Biochemist: The target is a bacterial flagellar FlbD family protein: MIKVTRLNGEGFYVNSDLIEFIEETPDTVLSLTTSKKIVVKEDVAEIIRRIIDFRRLIAQGPRREGGESGQEAEAGDLADH
The starting antibody Fv is: VH: QVQLVQSGAEVKKPGSSVKVSCKASGGSFSSMAFSWVRQAPGQGLEWMGWILLALGTINYAQKFQGRVIITADESSNTAYMELNSLKSEDTAVYYCAKLRPIISILYFGPVGFTPTIWGQGTMVTVSS VL: DIVLTQTPLSLPVSLGDQASISCRSSQSLVDSNGDTGLHWYLQKPGQSPKLLIYKVSNRASGVPDRFSGSGSGTDFTLKISRVEAEDLGVYFCSQGVEGYPITFGAGTKLELK

Predicted structure:
Amino acid sequence: MIKVTRLNGEGFYVNSDLIEFIEETPDTVLSLTTSKKIVVKEDVAEIIRRIIDFRRLIAQGPRREGGESGQEAEAGDLADH
Amino acid sequence: QVQLVQSGAEVKKPGSSVKVSCKASGGSFSSMAFSWVRQAPGQGLEWMGWILLALGTINYAQKFQGRVIITADESSNTAYMELNSLKSEDTAVYYCAKLRPIISILYFGPVGFTPTIWGQGTMVTVSS
Amino acid sequence: DIVLTQTPLSLPVSLGDQASISCRSSQSLVDSNGDTGLHWYLQKPGQSPKLLIYKVSNRASGVPDRFSGSGSGTDFTLKISRVEAEDLGVYFCSQGVEGYPITFGAGTKLELK
């Protein structure tokens, strides 16, 4: 889930796995796999950064008890799960 | 509205290099994409390459591969195109154009481009 | 490379005439988003190109209603319903489909008879 902001200032969370395309027209438009389009205030670059940051967080694994695991390395982003 | 202002005309000798600037105003520079296109006198338009800042990716036309360098400086909101080893046939007007990309989140790449706003052009003359 | 073939290369007109310009692509311009990446530009003498029509039929901001675009697959048309003096110049079609170099048609010069 990533947080986004509607043009009226209302914040909400979107499942980033459902985002298929991003386009500037001139506002940022998220095209979902459901064919729904969402217009947001955040710039294209910021949305992409939030998607990548969330995927990195997930790639670290579901719960981490120790802090010194090597799974913090960026190589985990290439893993299929 | 986005505006693109390019650097001034240049006269160059064969074998030298030129670096053309394209300053963007309006909009969010880090979310922009730029194409460089040239037009020789009396000729059509020839694509040289693009830069997509949101992904940090660059693509060069095969004809210019190894001679062209496209960069951007976010602190100055300026895109650059450098063309090396200049020849007389490189005499042309050089344009920057802002692209409107559609970006796939499946593979983090562009699926298409619409050039929208063009700079005023920069005449580069290569003569001995 | 995707080749765009424009016809005619020169189109002499009188003011008030209807004008029609064709652009044919060597292959489909449909992208993975389902859009068709065919665009039209006008370049007046001494000026940079100006976007008229994007994605086949969408008028760019500030473009008069007398300009319209149509087509599908590989065959596309730009129409001007009533030519005005400000419409004179060279018209280019262009494509920007993923995985291919951006290419342009050779241009169509719209000029007075």

Structural biologist: Every structure and effect on binding here comes from a computed prediction, not a measurement.

Biochemist: Numbering each chain sequentially, what does heavy serine 104 to histidine do?

Structural biologist: It is predicted to diminish binding. Ser104, in CDR-H3, rests against target Phe21, and histidine keeps that contact without adding a partner. The position may favor a small side chain, so serine stays.

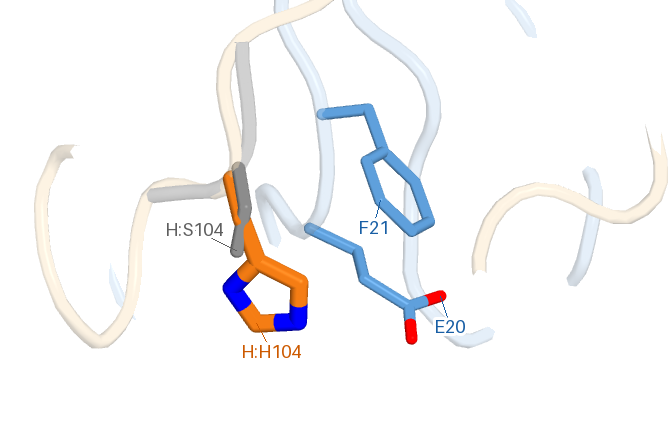
Heavy serine 104 to histidine beside target Glu20 and Phe21, with the old side chain gray, the new one orange and the target blue. Each close-up shows one of several predicted models, with close polar atoms joined by dashes; the discussion ignores those that don't recur across predictions.

Biochemist: And its neighbor, heavy isoleucine 103 to methionine?

Structural biologist: Predicted binding diminishes here too. Both residues make a backbone hydrogen bond with target Ile22 and touch target Ile48, and methionine also reaches target Val44. The cost of ordering its flexible side chain may outweigh that extra contact.

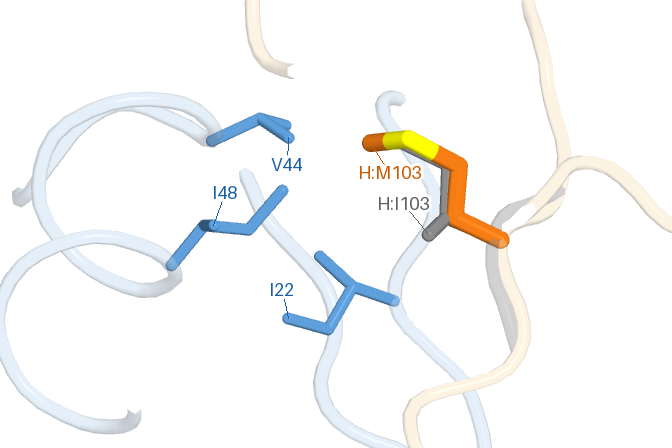
Heavy isoleucine 103 to methionine, with target Ile22, Val44 and Ile48.

Biochemist: What about heavy serine 28 to threonine together with heavy isoleucine 103 to valine?

Structural biologist: That mutant is predicted to diminish binding sharply. In CDR-H1, Thr28 touches and hydrogen-bonds to target Asp43, as serine does. Heavy Val103 keeps the backbone bond but no longer reaches target Ile48. I suspect the lost hydrophobic contact, although neither replacement is isolated.

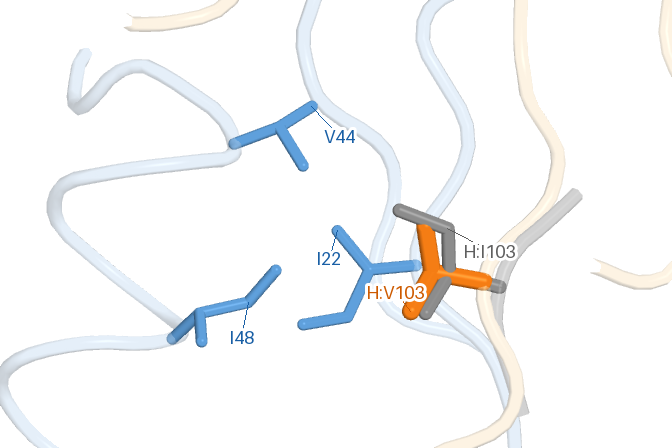
Heavy isoleucine 103 to valine, with target Ile22, Val44 and Ile48.

Biochemist: Does heavy isoleucine 102 to valine matter?

Structural biologist: Binding is predicted to stay about the same, so the baseline stands. Valine still lies against target Phe21 and Glu23, suggesting that isoleucine's extra carbon is dispensable. Heavy Arg100 loses touch with target Thr25 at no evident cost.

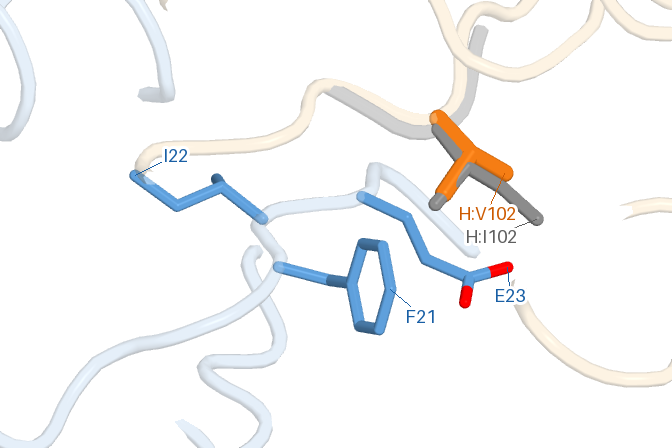
Heavy isoleucine 102 to valine beside target Phe21, Ile22 and Glu23.

Biochemist: Suppose the mutant combines heavy proline 101 to isoleucine with heavy serine 104 to tyrosine.

Structural biologist: Predicted binding is essentially unchanged, and neither is kept. Either residue at heavy 101 only grazes target Ile22, Glu23 and Glu24. Tyrosine touches target Glu20 as well as Phe21, but heavy Ile103 loses target Ile48, so gains and losses may cancel.

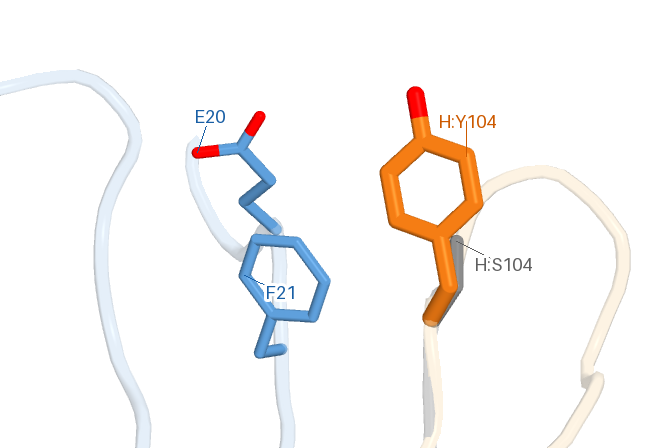
Heavy serine 104 to tyrosine, with target Glu20 and Phe21.

Biochemist: How does heavy phenylalanine 108 to tyrosine fare?

Structural biologist: The added hydroxyl is predicted to diminish binding. Phe108, in CDR-H3, nestles against Ile48, Ile51, Ile52 and Arg55 on the target's helix. Tyrosine trades all that packing for a hydrogen bond to Arg55, probably a poor exchange on such a greasy surface.

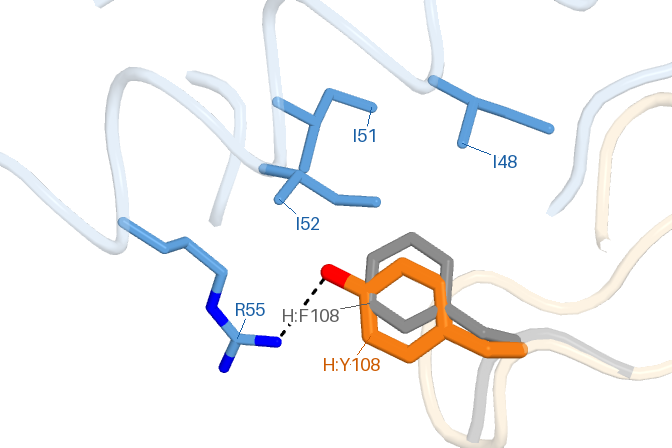
Heavy phenylalanine 108 to tyrosine, with target Ile48, Ile51, Ile52 and Arg55.

Biochemist: And heavy serine 31 to glycine, in CDR-H1?

Structural biologist: It diminishes predicted binding. Serine touches target Asp43 and hydrogen-bonds to the backbone of target Val44 and Ala45, whereas glycine only brushes Ala45. The hydroxyl plausibly satisfies exposed backbone groups at the start of the helix. Heavy Arg100 also loses target Thr25.

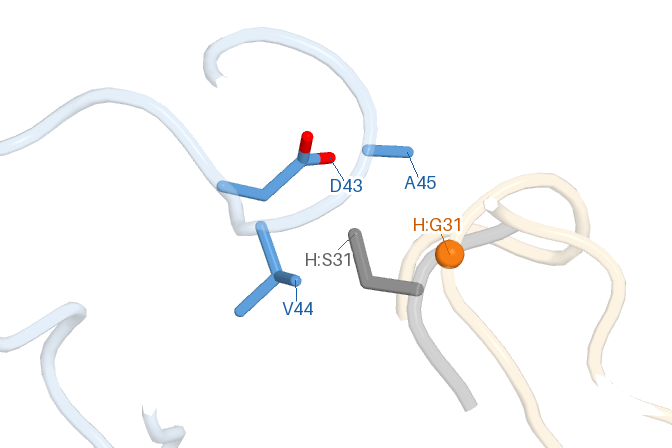
Heavy serine 31 to glycine near target Asp43, Val44 and Ala45.

Biochemist: What happens with light asparagine 33 to isoleucine?

Structural biologist: No real change in binding is predicted, so asparagine stays. Both residues reach target Phe21 from CDR-L1. A hydrophobic side chain might suit that ring, but heavy Phe108 also loses target Ile48, perhaps offsetting any benefit.

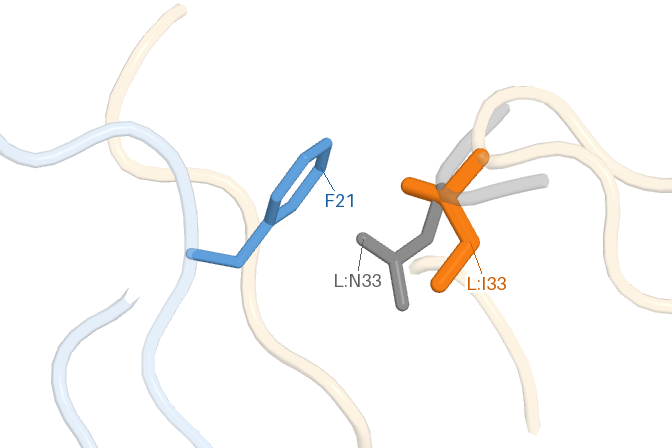
Light asparagine 33 to isoleucine beside target Phe21.

Biochemist: What about heavy serine 104 to methionine?

Structural biologist: Like histidine, methionine is predicted to diminish binding. It touches only target Phe21, which serine already does, so the added bulk seems to buy nothing. The starting design remains the baseline.

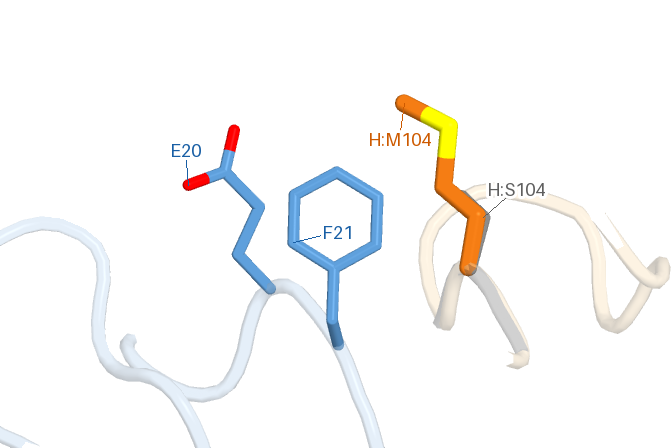
Heavy serine 104 to methionine, with target Glu20 and Phe21.

Biochemist: And heavy proline 101 to isoleucine by itself?

Structural biologist: This is predicted to boost binding, and it becomes the baseline. The contacts don't explain why: isoleucine only skims target Ile22 and Glu23, and heavy Arg100 loses its hold on target Glu24 and Thr25. Removing proline may relax the loop's backbone. The result also suggests that heavy Tyr104 cancels this benefit in the earlier pair.

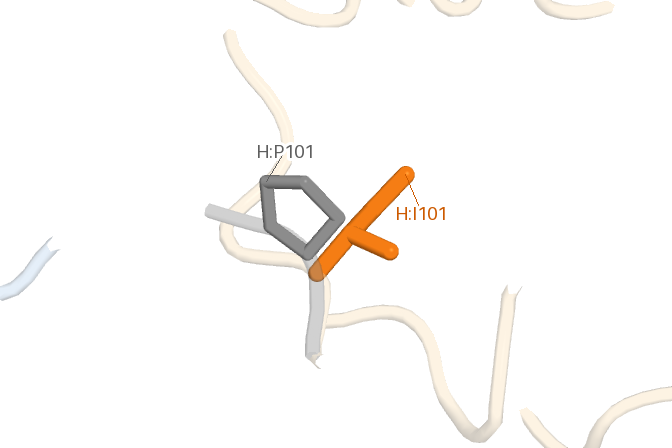
Heavy proline 101 to isoleucine, with no target residue close enough to be drawn.

Biochemist: From there, what do heavy serine 30 to phenylalanine and heavy serine 104 to valine do together?

Structural biologist: They are predicted to diminish binding greatly. Heavy Phe30 settles against target Ala45, which serine hardly reaches, and heavy Val104 keeps target Phe21. However, heavy Leu55 loses target Ile48, and heavy Val111 loses Phe21. Added bulk may displace neighboring contacts, but I can't assign that to either replacement.

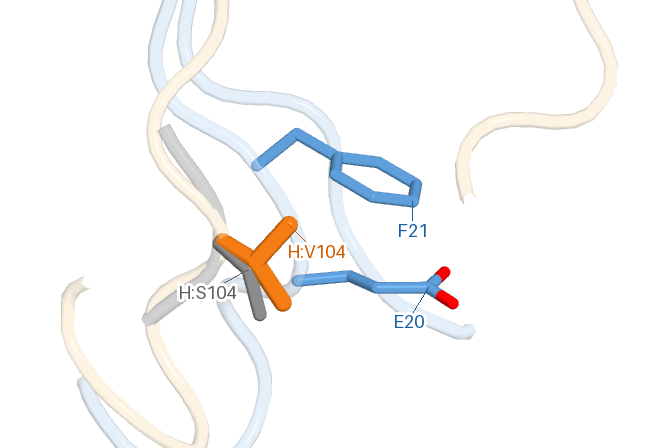
Heavy serine 104 to valine, with target Glu20 and Phe21.

Biochemist: How about heavy isoleucine 103 to threonine with heavy isoleucine 105 to glutamate?

Structural biologist: Predicted binding diminishes severely, and no reliable bound arrangement emerges. In the baseline, heavy Ile103 touches target Ile48, while heavy Ile105 sits among target Ile19, Glu20, Ile22 and Ile51. Both form backbone hydrogen bonds with the target's strand. Burying polar groups there, especially a charge, is probably costly, though the new contacts are unknown.

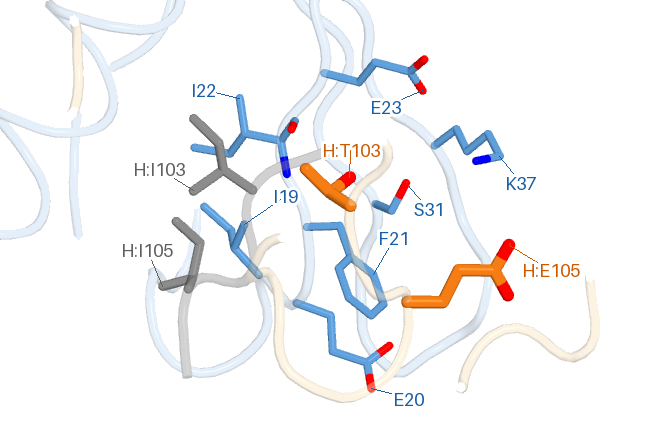
Heavy isoleucine 103 to threonine and isoleucine 105 to glutamate, overlaid on the baseline's pose near target Ile19 through Glu23, Ser31 and Lys37.

Biochemist: What does light aspartate 31 to leucine do?

Structural biologist: It is predicted to boost binding and joins the baseline. Neither residue at this CDR-L1 position touches the target steadily, so the effect looks indirect. Heavy Arg100 regains its hydrogen bond to the target Glu24 backbone and its contacts with Glu24 and Thr25, while heavy Leu55 slips away from target Ile48. Removing a negative charge may also ease repulsion from the target's acidic strand.

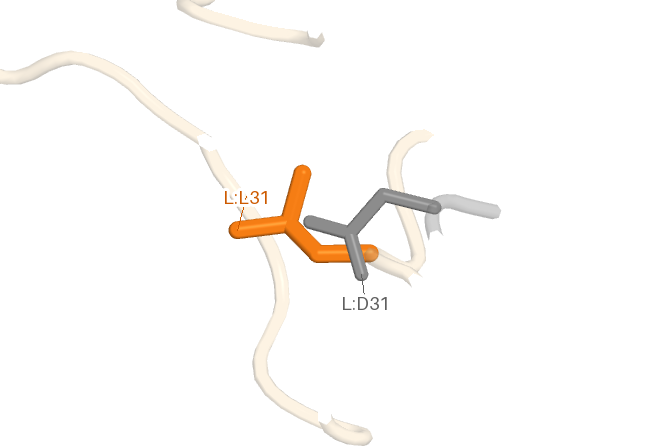
Light aspartate 31 to leucine, with no target residue near enough to be shown.

Biochemist: And heavy leucine 55 to isoleucine, in CDR-H2?

Structural biologist: Predicted binding holds about level, so leucine stays. Both isomers make only glancing contact with target Ile48 in this background, so moving the branch presumably matters little.

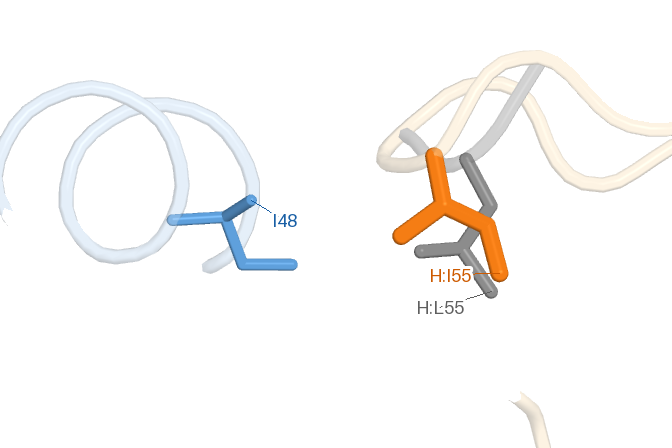
Heavy leucine 55 to isoleucine near target Ile48.

Biochemist: What of heavy isoleucine 103 to tyrosine with heavy isoleucine 105 to valine?

Structural biologist: Together they are predicted to boost binding, and both enter the baseline. Heavy Tyr103 keeps the backbone bond to target Ile22 and covers target Val44 as well as Ile48. Heavy Val105 retains all of isoleucine's partners, including the backbone bond to target Glu20, and heavy Leu55 returns to Ile48. A rigid ring may fill this space better than flexible methionine, perhaps with valine making room, but the credit belongs to the pair.

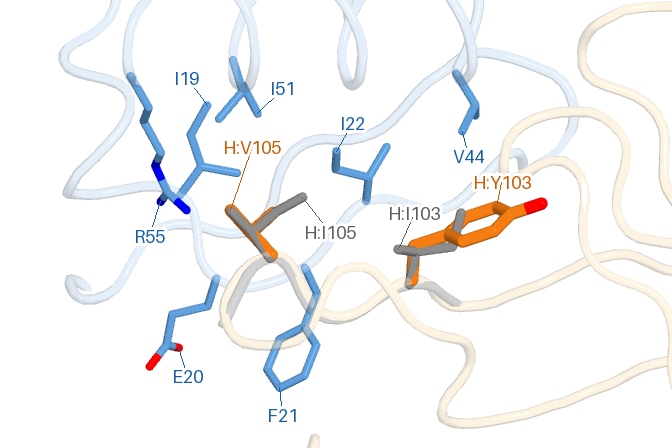
Heavy isoleucine 103 to tyrosine and isoleucine 105 to valine, with target Ile19 through Ile22, Val44, Ile51 and Arg55.

Biochemist: And heavy tyrosine 103 to tryptophan?

Structural biologist: That replacement is predicted to diminish binding sharply, so tyrosine stays. Tryptophan keeps tyrosine's contacts and adds packing against target Ile22. But heavy Ser31 loses its hydrogen bonds to the backbone of target Val44 and Ala45, and heavy Leu55 loses target Ile48. The larger ring probably pushes the neighboring loops off the helix.

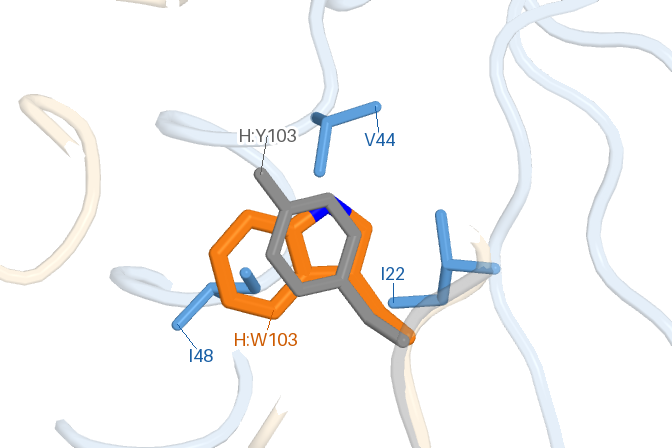
Heavy tyrosine 103 to tryptophan, with target Ile22, Val44 and Ile48.

Biochemist: Which design comes out best overall?

Structural biologist: The one carrying heavy Ile101, Tyr103 and Val105 with light Leu31. It is predicted to bind far better than the start, with a confidently modelled interface. Its sequence is: VH: QVQLVQSGAEVKKPGSSVKVSCKASGGSFSSMAFSWVRQAPGQGLEWMGWILLALGTINYAQKFQGRVIITADESSNTAYMELNSLKSEDTAVYYCAKLRIIYSVLYFGPVGFTPTIWGQGTMVTVSS VL: DIVLTQTPLSLPVSLGDQASISCRSSQSLVLSNGDTGLHWYLQKPGQSPKLLIYKVSNRASGVPDRFSGSGSGTDFTLKISRVEAEDLGVYFCSQGVEGYPITFGAGTKLELK

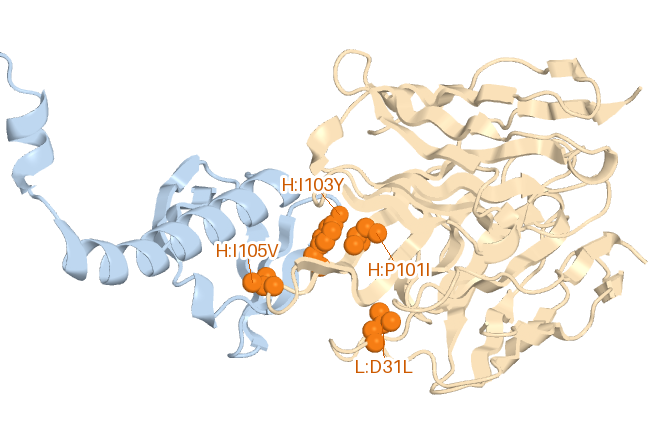
The whole final complex, with the target pale blue, the binder pale orange and the side chains that differ from the start as orange spheres.

Biochemist: So what does this target want from a binder?

Structural biologist: The predictions favor a CDR-H3 that pairs its backbone with target Glu20 and Ile22 while covering the adjacent hydrophobic helix. That means tyrosine at heavy 103 together with valine at 105, phenylalanine at 108, isoleucine or valine at 102, and a small serine at 104. Heavy 101 does better as isoleucine than as proline.

Around that core, heavy Ser28 and Ser31 supply hydrogen bonds near the start of the helix. Heavy Lys98 and light Lys55 form salt bridges with target Glu24 and Glu23, respectively, though no mutant tests them. At light 31, uncharged leucine is favored over aspartate.

The predictions argue against adding a hydroxyl at heavy 108, removing the one at heavy 31, enlarging heavy 104, or making heavy 103 and 105 both polar. They also disfavor methionine and tryptophan at heavy 103, where extra contacts alone do not guarantee better predicted binding.